Shaping a nanobody against YbeY

The target is YbeY, a bacterial endoribonuclease. Its site spans a helix rich in aromatic and greasy side chains, several strands and the adjoining loops. All structures and outcomes here come from computation, and nothing has been measured.

Target sequence: MKVNIFNQSDYASVDKKRINSLIRKVVKGEGFQLANLNIVITDNNYLKKLNKMFFKKNRPTNVISFNMDEVCEIYVSRDKVKDTKDLYYYIIHGLLHIIGYDHRNKEEVKIMENKCLKYLEYIK

Starting nanobody: QVQLQESGGGLVQAGGSLRLSCAASGTIQIINTMGWYRQAPGKEREFVAAILYSGITKYADSVKGRFTISRDNAKNTVYLQMNSLKPEDTAVYYCAVLELGRRSGGVKEYWGQGTQVTVSS

Backbone model:
Amino acid sequence: MKVNIFNQSDYASVDKKRINSLIRKVVKGEGFQLANLNIVITDNNYLKKLNKMFFKKNRPTNVISFNMDEVCEIYVSRDKVKDTKDLYYYIIHGLLHIIGYDHRNKEEVKIMENKCLKYLEYIK
Amino acid sequence: QVQLQESGGGLVQAGGSLRLSCAASGTIQIINTMGWYRQAPGKEREFVAAILYSGITKYADSVKGRFTISRDNAKNTVYLQMNSLKPEDTAVYYCAVLELGRRSGGVKEYWGQGTQVTVSS
């Protein structure tokens, strides 16, 4: 599995080694196979444009995931990230979407949130 | 600042093909999104196709299976291969580039001047 991390924000550097370790733990824990993953750290305005362009949705979001063929991409906004924990939460959230989790109803929301919090504890 | 130059438009008979190109020059960030929009006379500009830096694509339903977007990241160039053209595809086609601004996290949008595509019946 190849993981590329692009920090396009003006914020402080990110711990790419720890993000890579987190991704590998989630993928292994879920029994998922993933060849190539790109993580793009960006801002809310860029995500809003992508969300409108690709999904025709006008909703605020801190994370967008793309799962296409041999490449997956997660775009995460740093605009509302107060600390590194929030960044890791959104990366896990985006990765769980790629794996196949969703939040279309209350049961799915609870499962998704519980898994996000569980994996987040592994980094502390 | 980024400048966009479209080429490849023209007149073609229905069922024919055209290949549009758009070269981006100037200072452009590595991560950017490129796309094509079109505007027919008397209509609003509409989305045609977009491509992420990674090569992930999105198409309007009206062009799926007929149009293919691609990019050459080394040349900062995006292409639109248009096959099985219909009179409904007649429009001015605009190249667009979306990138993240370096300060304040703003978004920069760049638009080409457009290239005319005319499909005769």

Numbering runs sequentially along each chain, without an antibody scheme. Replacements are always in the nanobody, and each candidate is compared with the reference, the best design so far.

What does L100M do in CDR3, where leucine rests against the target's Gln8, Thr42 and Asp43? It is predicted to boost binding and becomes the reference. Methionine keeps those neighbours and adds Ser9, although the binder's Thr33 lets go of target Leu50. A longer, more flexible chain probably follows this surface better.

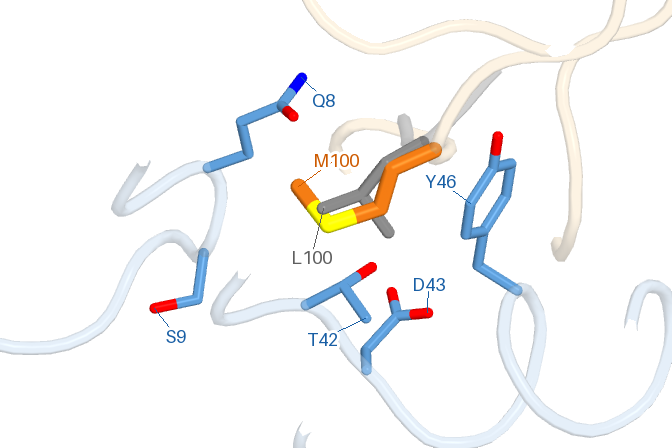
L100M beside target Gln8, Ser9, Thr42 and Asp43, with the old side chain gray, the new one orange and target residues blue. Here and below, any dashes link polar atoms that lie close in one sampled model; the text follows the consensus of the predictions, so the two can differ.

How does CDR2 take L52D, S54R and I56V together? Leu52 lies against the target's Phe54 and Phe66, Ser54 hydrogen-bonds to its Glu73, and Ile56 covers its Phe66 and Met68. The candidate ranks far lower, with no reliable placement on the target. Burying aspartate among aromatic rings may be costly, but no replacement can be blamed individually.

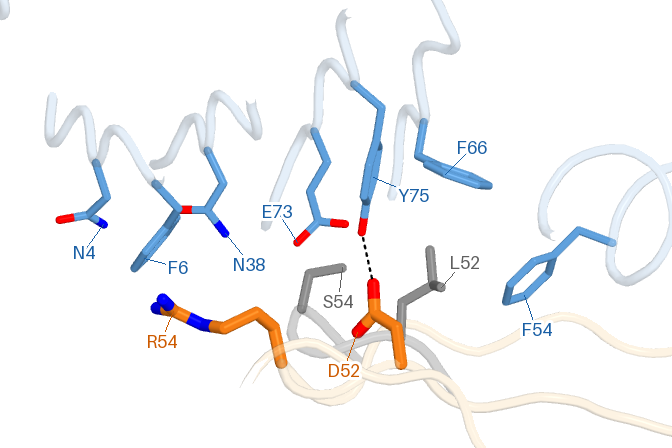
L52D and S54R near target Phe54, Phe66 and Glu73.

What about I31E, S54N and E109D? Ile31 in CDR1 sits on the target's Phe6, Gln8, Val40 and Tyr75, Ser54 bonds to Glu73, and Glu109 in CDR3 forms a salt bridge with Lys49. Affinity is expected to fall sharply, and the model cannot settle on a complex. One plausible cause is the charge brought onto a largely hydrophobic patch at position 31.

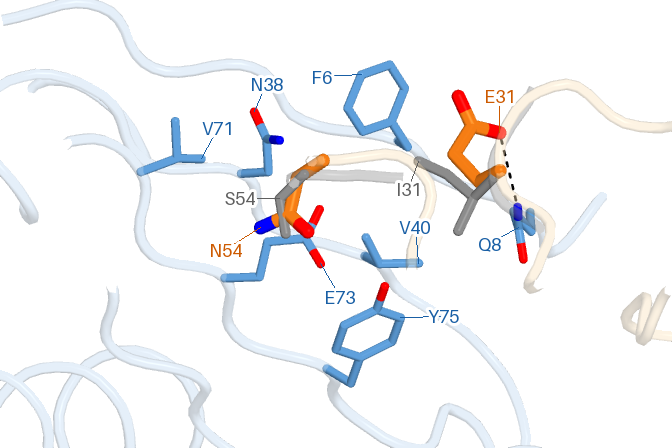
I31E and S54N near target Phe6, Val40, Glu73 and Tyr75.

Where do N32D, T33D and G106N lead? Thr33 in CDR1 hydrogen-bonds to the target's Tyr46, while Asn32 only brushes that residue and Gly106 grazes Asn45. This set is predicted to diminish binding. Asp33 bonds to Tyr46 and Tyr75, but the nanobody shifts and CDR1 loses contacts with Phe6 and Gln8, perhaps to accommodate the added charges.

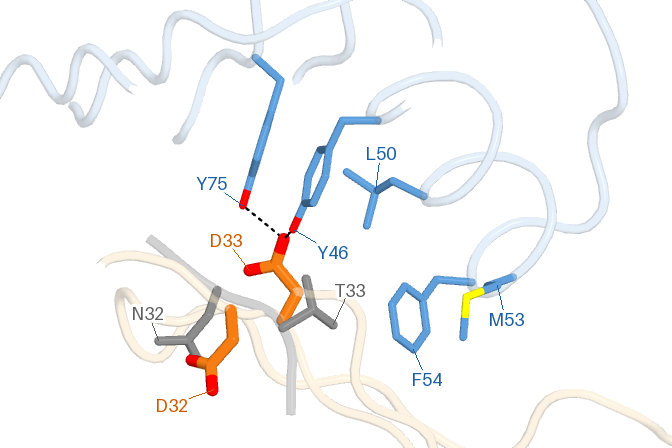
N32D and T33D near target Tyr46, Leu50, Phe54 and Tyr75.

Consider I31Y alone: what happens when a ring replaces the isoleucine lying on the target's Phe6, Val40 and Tyr75 and bonding through its backbone to Gln8? The candidate ranks lower. Tyrosine retains the packing and bonds to Glu73, but the backbone bond disappears and the binder's Ile30 leaves Phe6. In this setting, the ring seems to disturb its loop.

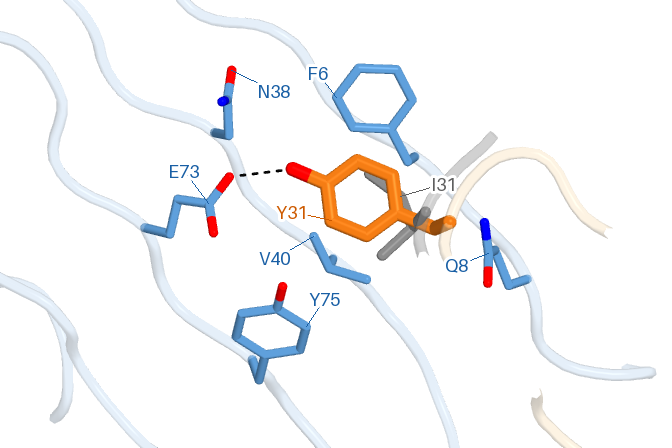
I31Y among target Phe6, Gln8, Val40, Glu73 and Tyr75.

What follows from Y53R, I56V and E99I? Tyr53 in CDR2 leans on the target's Phe6, Ile56 on Phe66 and Met68, and Glu99 in CDR3 hardly reaches Tyr46. Predicted binding drops steeply, leaving no trustworthy arrangement to inspect. Giving up an aromatic partner and shortening a hydrophobic side chain could both contribute.

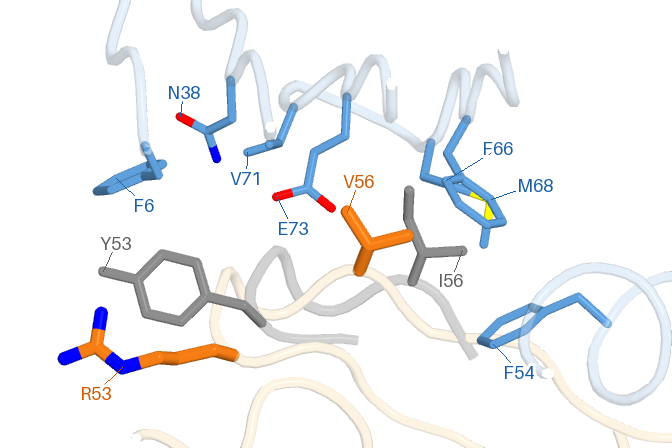
Y53R and I56V near target Phe6, Phe66 and Met68.

And A50M, at the CDR2 alanine that touches the target's Met53? It is expected to reduce affinity, and the docking becomes uncertain. Methionine may be too long for the space against the helix.

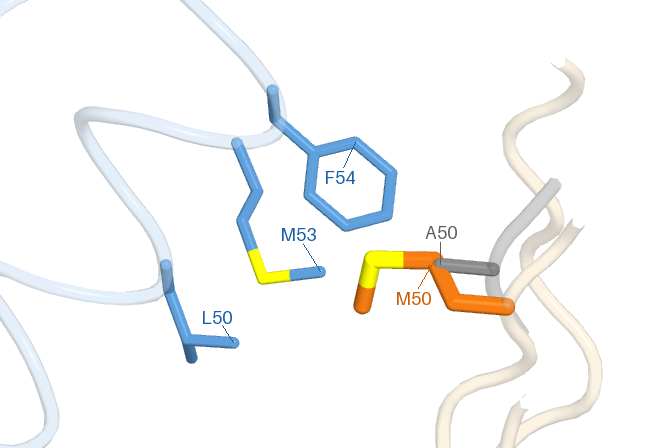
A50M facing target Leu50, Met53 and Phe54.

How do T33L, L52M and G55H fare? Thr33 bonds to the target's Tyr46, Leu52 meets Phe54 and Phe66, and Gly55 in CDR2 skims Met68. They rank far below the reference and yield no dependable complex. Leucine lacks threonine's hydrogen-bonding hydroxyl, and histidine restricts the backbone more than glycine does, so either might be responsible.

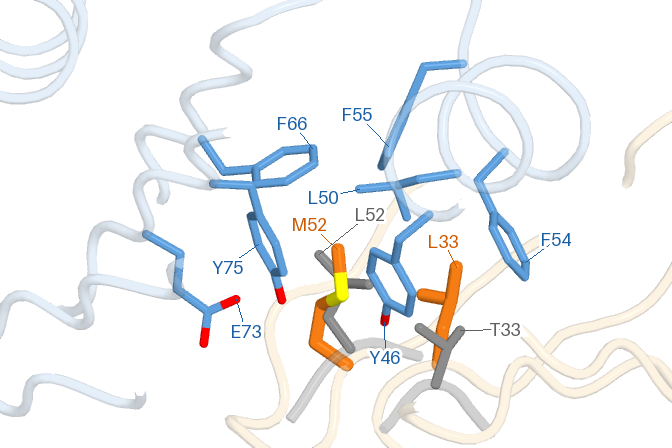
T33L and L52M near target Tyr46, Leu50, Phe54 and Phe66.

Suppose I31Y comes with G101P and V107S in CDR3: what then? Ile31 occupies the target's Phe6 patch, Gly101 scarcely meets Asp43, and Val107 rests on Asn45. The combination is predicted to boost binding, and all three replacements enter the reference. Ser107 hydrogen-bonds to Asp43, Asn45 and the backbone of Tyr46, while Pro101 settles against Thr42, Asp43 and Arg78. Tyr31 now bonds to Asn38 and, through its backbone, to Tyr46. Since I31Y alone ranks lower, the gain probably depends on the CDR3 replacements, with serine suiting the polar start of the helix and proline stiffening the loop.

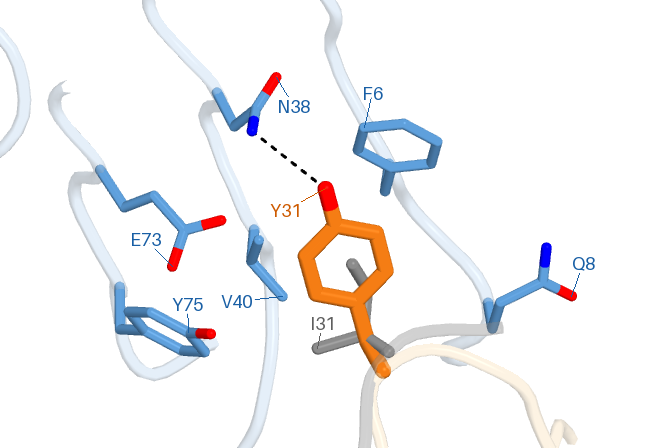
I31Y with target Phe6, Asn38, Val40 and Tyr75.

What comes of M100S, P101M and R102Y? Met100 now lies on the target's Val40, Thr42 and Tyr46, Pro101 on Thr42, Asp43 and Arg78, and Arg102 is only fleetingly near Gln8, Ser9 and Arg78. The candidate ranks lower. Ser100 bonds to Thr42 and the Gln8 backbone, and Tyr102 reaches Gln8, Ser9 and Asp10. However, Met101 finds no lasting partner and Ser107 loses some of its bonds, suggesting a less well seated loop.

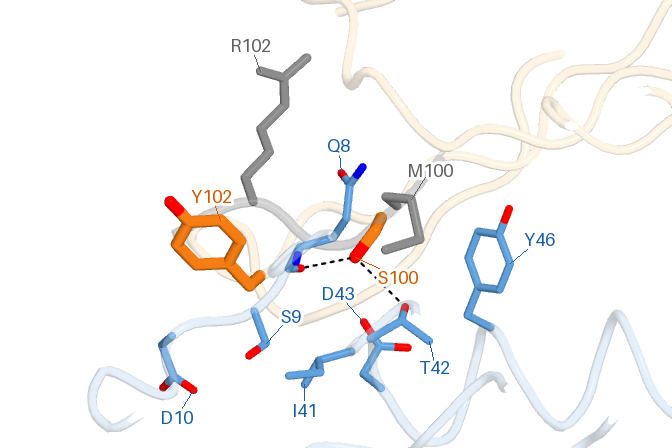
M100S and R102Y near target Gln8, Ser9, Asp10 and Thr42.

What is the effect of S54Y, I56W and E99V? Ser54 bonds to the target's Glu73, Ile56 contacts Phe66, Met68 and Glu73, and Glu99 remains marginal. They are predicted to diminish binding. Trp56 spreads over Phe54, Phe66, Asn67 and Met68, but Tyr54 rests on Met68 without the Glu73 bond, and the binder's Tyr31 leaves Tyr75. Two large rings may crowd this corner.

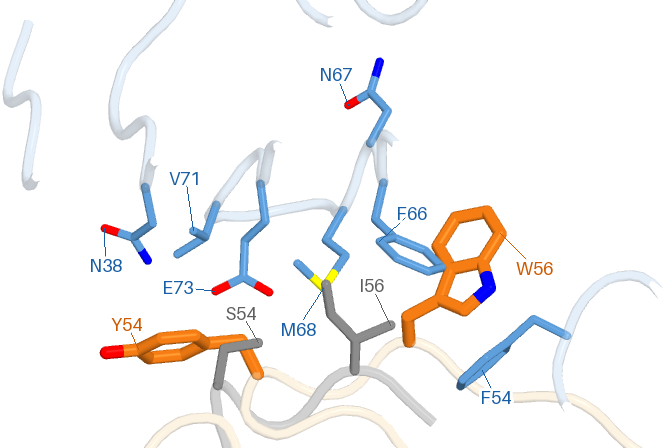
S54Y and I56W near target Phe54, Phe66, Met68 and Glu73.

What if the replacements are N32W, I56S and E109W? Asn32 is just within reach of the target's Tyr46, Ile56 covers Phe66, Met68 and Glu73, and Glu109 pairs with Lys49. This is expected to reduce affinity greatly. Trp32 gains nothing, Trp109 trades the salt bridge for contact with Met53, and Ser56 still touches Phe66 and Met68. Serine probably covers those greasy residues poorly, though the contacts do not fully explain so large a drop.

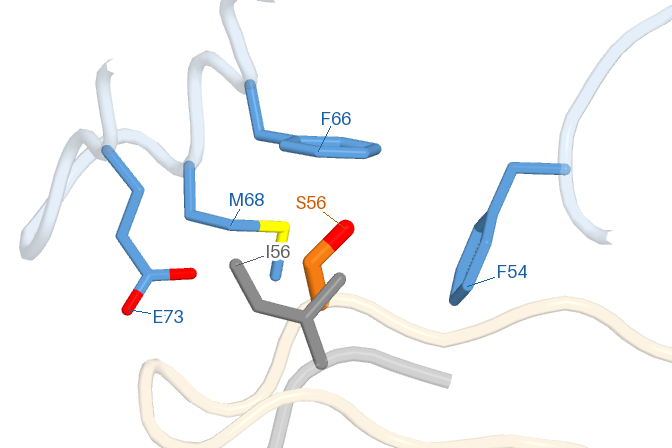
I56S beside target Phe66, Met68 and Glu73.

How about S54V, G106T and S107L? Ser54 bonds to the target's Glu73, Ser107 bonds to Asp43, Asn45 and Tyr46, and Gly106 sits at the fringe. The result ranks below the reference. Val54 merely touches Glu73, Thr106 stays peripheral, and Leu107 lies along Asn45, Tyr46 and Lys49. New bonds form elsewhere in CDR3, but apparently do not make up for losing both serine hydroxyls.

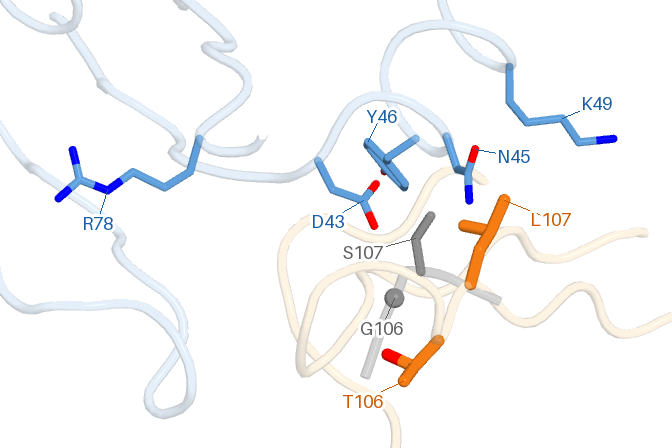
G106T and S107L near target Asp43, Asn45, Tyr46 and Lys49.

What do A50V, I56Y and E109M bring? Ala50 now touches the target's Phe54, Ile56 lies over Phe66, Met68 and Glu73, and Glu109 holds its salt bridge to Lys49. The set is expected to enhance affinity and becomes the reference. Val50 contacts Met53 and Phe54, Tyr56 spans Phe54, Phe66 and Met68, and Met109 gives up Lys49 for Met53. Fuller hydrophobic coverage likely outweighs the lost charge pair, though the credit cannot be divided.

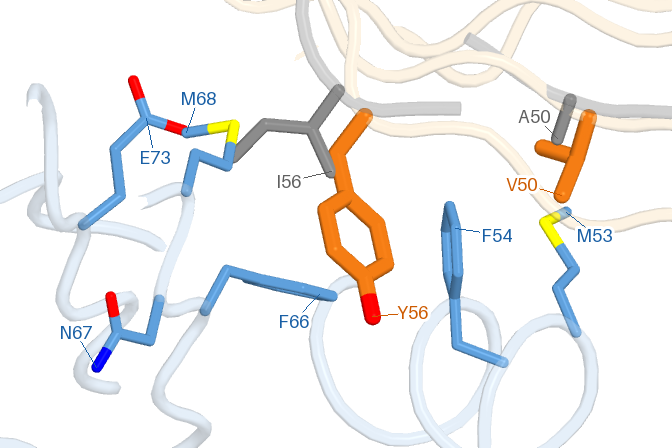
A50V and I56Y against target Met53, Phe54, Phe66 and Met68.

What happens with L98E, where the CDR3 leucine nestles against the target's Tyr46 and Lys49? It is predicted to diminish binding severely. Glutamate stays against Tyr46 and forms a salt bridge with Lys49, yet the binder's Tyr31 and Thr33 lose their backbone bonds to Tyr46, and Thr33 leaves Leu50. A partly buried charge probably costs more than the bridge returns.

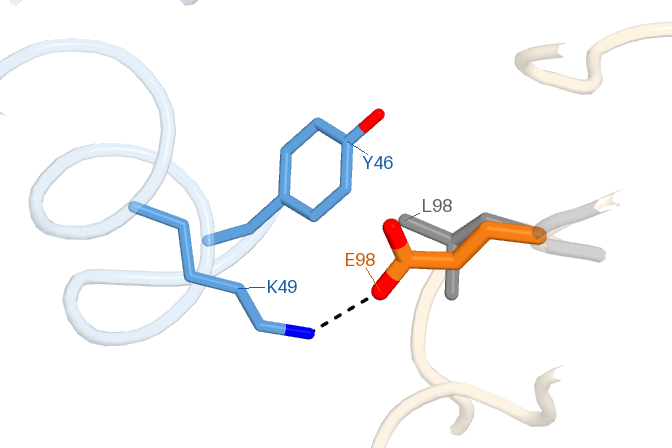
L98E beside target Tyr46 and Lys49, with the old binder laid onto the new pose.

The best design overall carries I31Y, A50V, I56Y, L100M, G101P, V107S and E109M. It ranks far higher than the start, and its interface is predicted with confidence.

Final nanobody: QVQLQESGGGLVQAGGSLRLSCAASGTIQIYNTMGWYRQAPGKEREFVAVILYSGYTKYADSVKGRFTISRDNAKNTVYLQMNSLKPEDTAVYYCAVLEMPRRSGGSKMYWGQGTQVTVSS

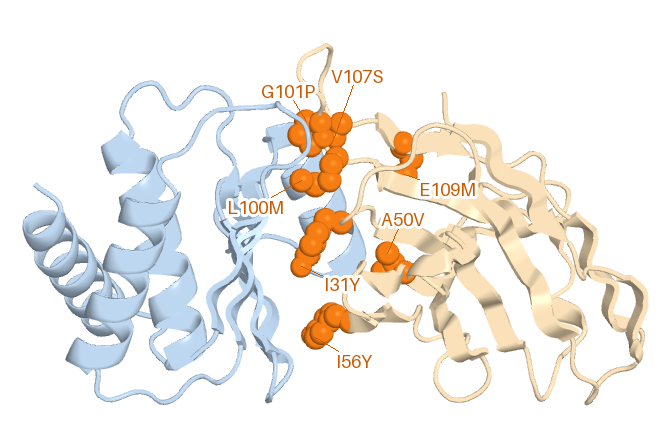
The final complex, with the target pale blue, the binder pale orange and side chains that differ from the start as orange spheres.

What, then, does this target want? The predictions favor hydrophobic cover over its Met53, Phase54-to-Met68 face, supplied by the binder's compact Val50, Leu52, aromatic Tyr56 and Met109. They favor leucine at 98 against target Tyr46 and Lys49, and methionine at 100 over Val40, Thr42 and Tyr46. Small hydroxyl side chains suit the polar contacts: binder Thr33 for target Tyr46, Ser54 for Glu73, and Ser107 for Asp43 and Asn45. Tyr31 covers the target's Phe6 patch, but is favored only in the company of Pro101 and Ser107.

The clearest things to avoid are glutamate at binder position 98 and a long side chain at 50. Evidence from combined replacements also argues against acids at 31, 33 and 52, shrinking position 56, and removing the serines at 54 and 107. A salt bridge to the target's Lys49 appears dispensable, and a poor trade for hydrophobic packing.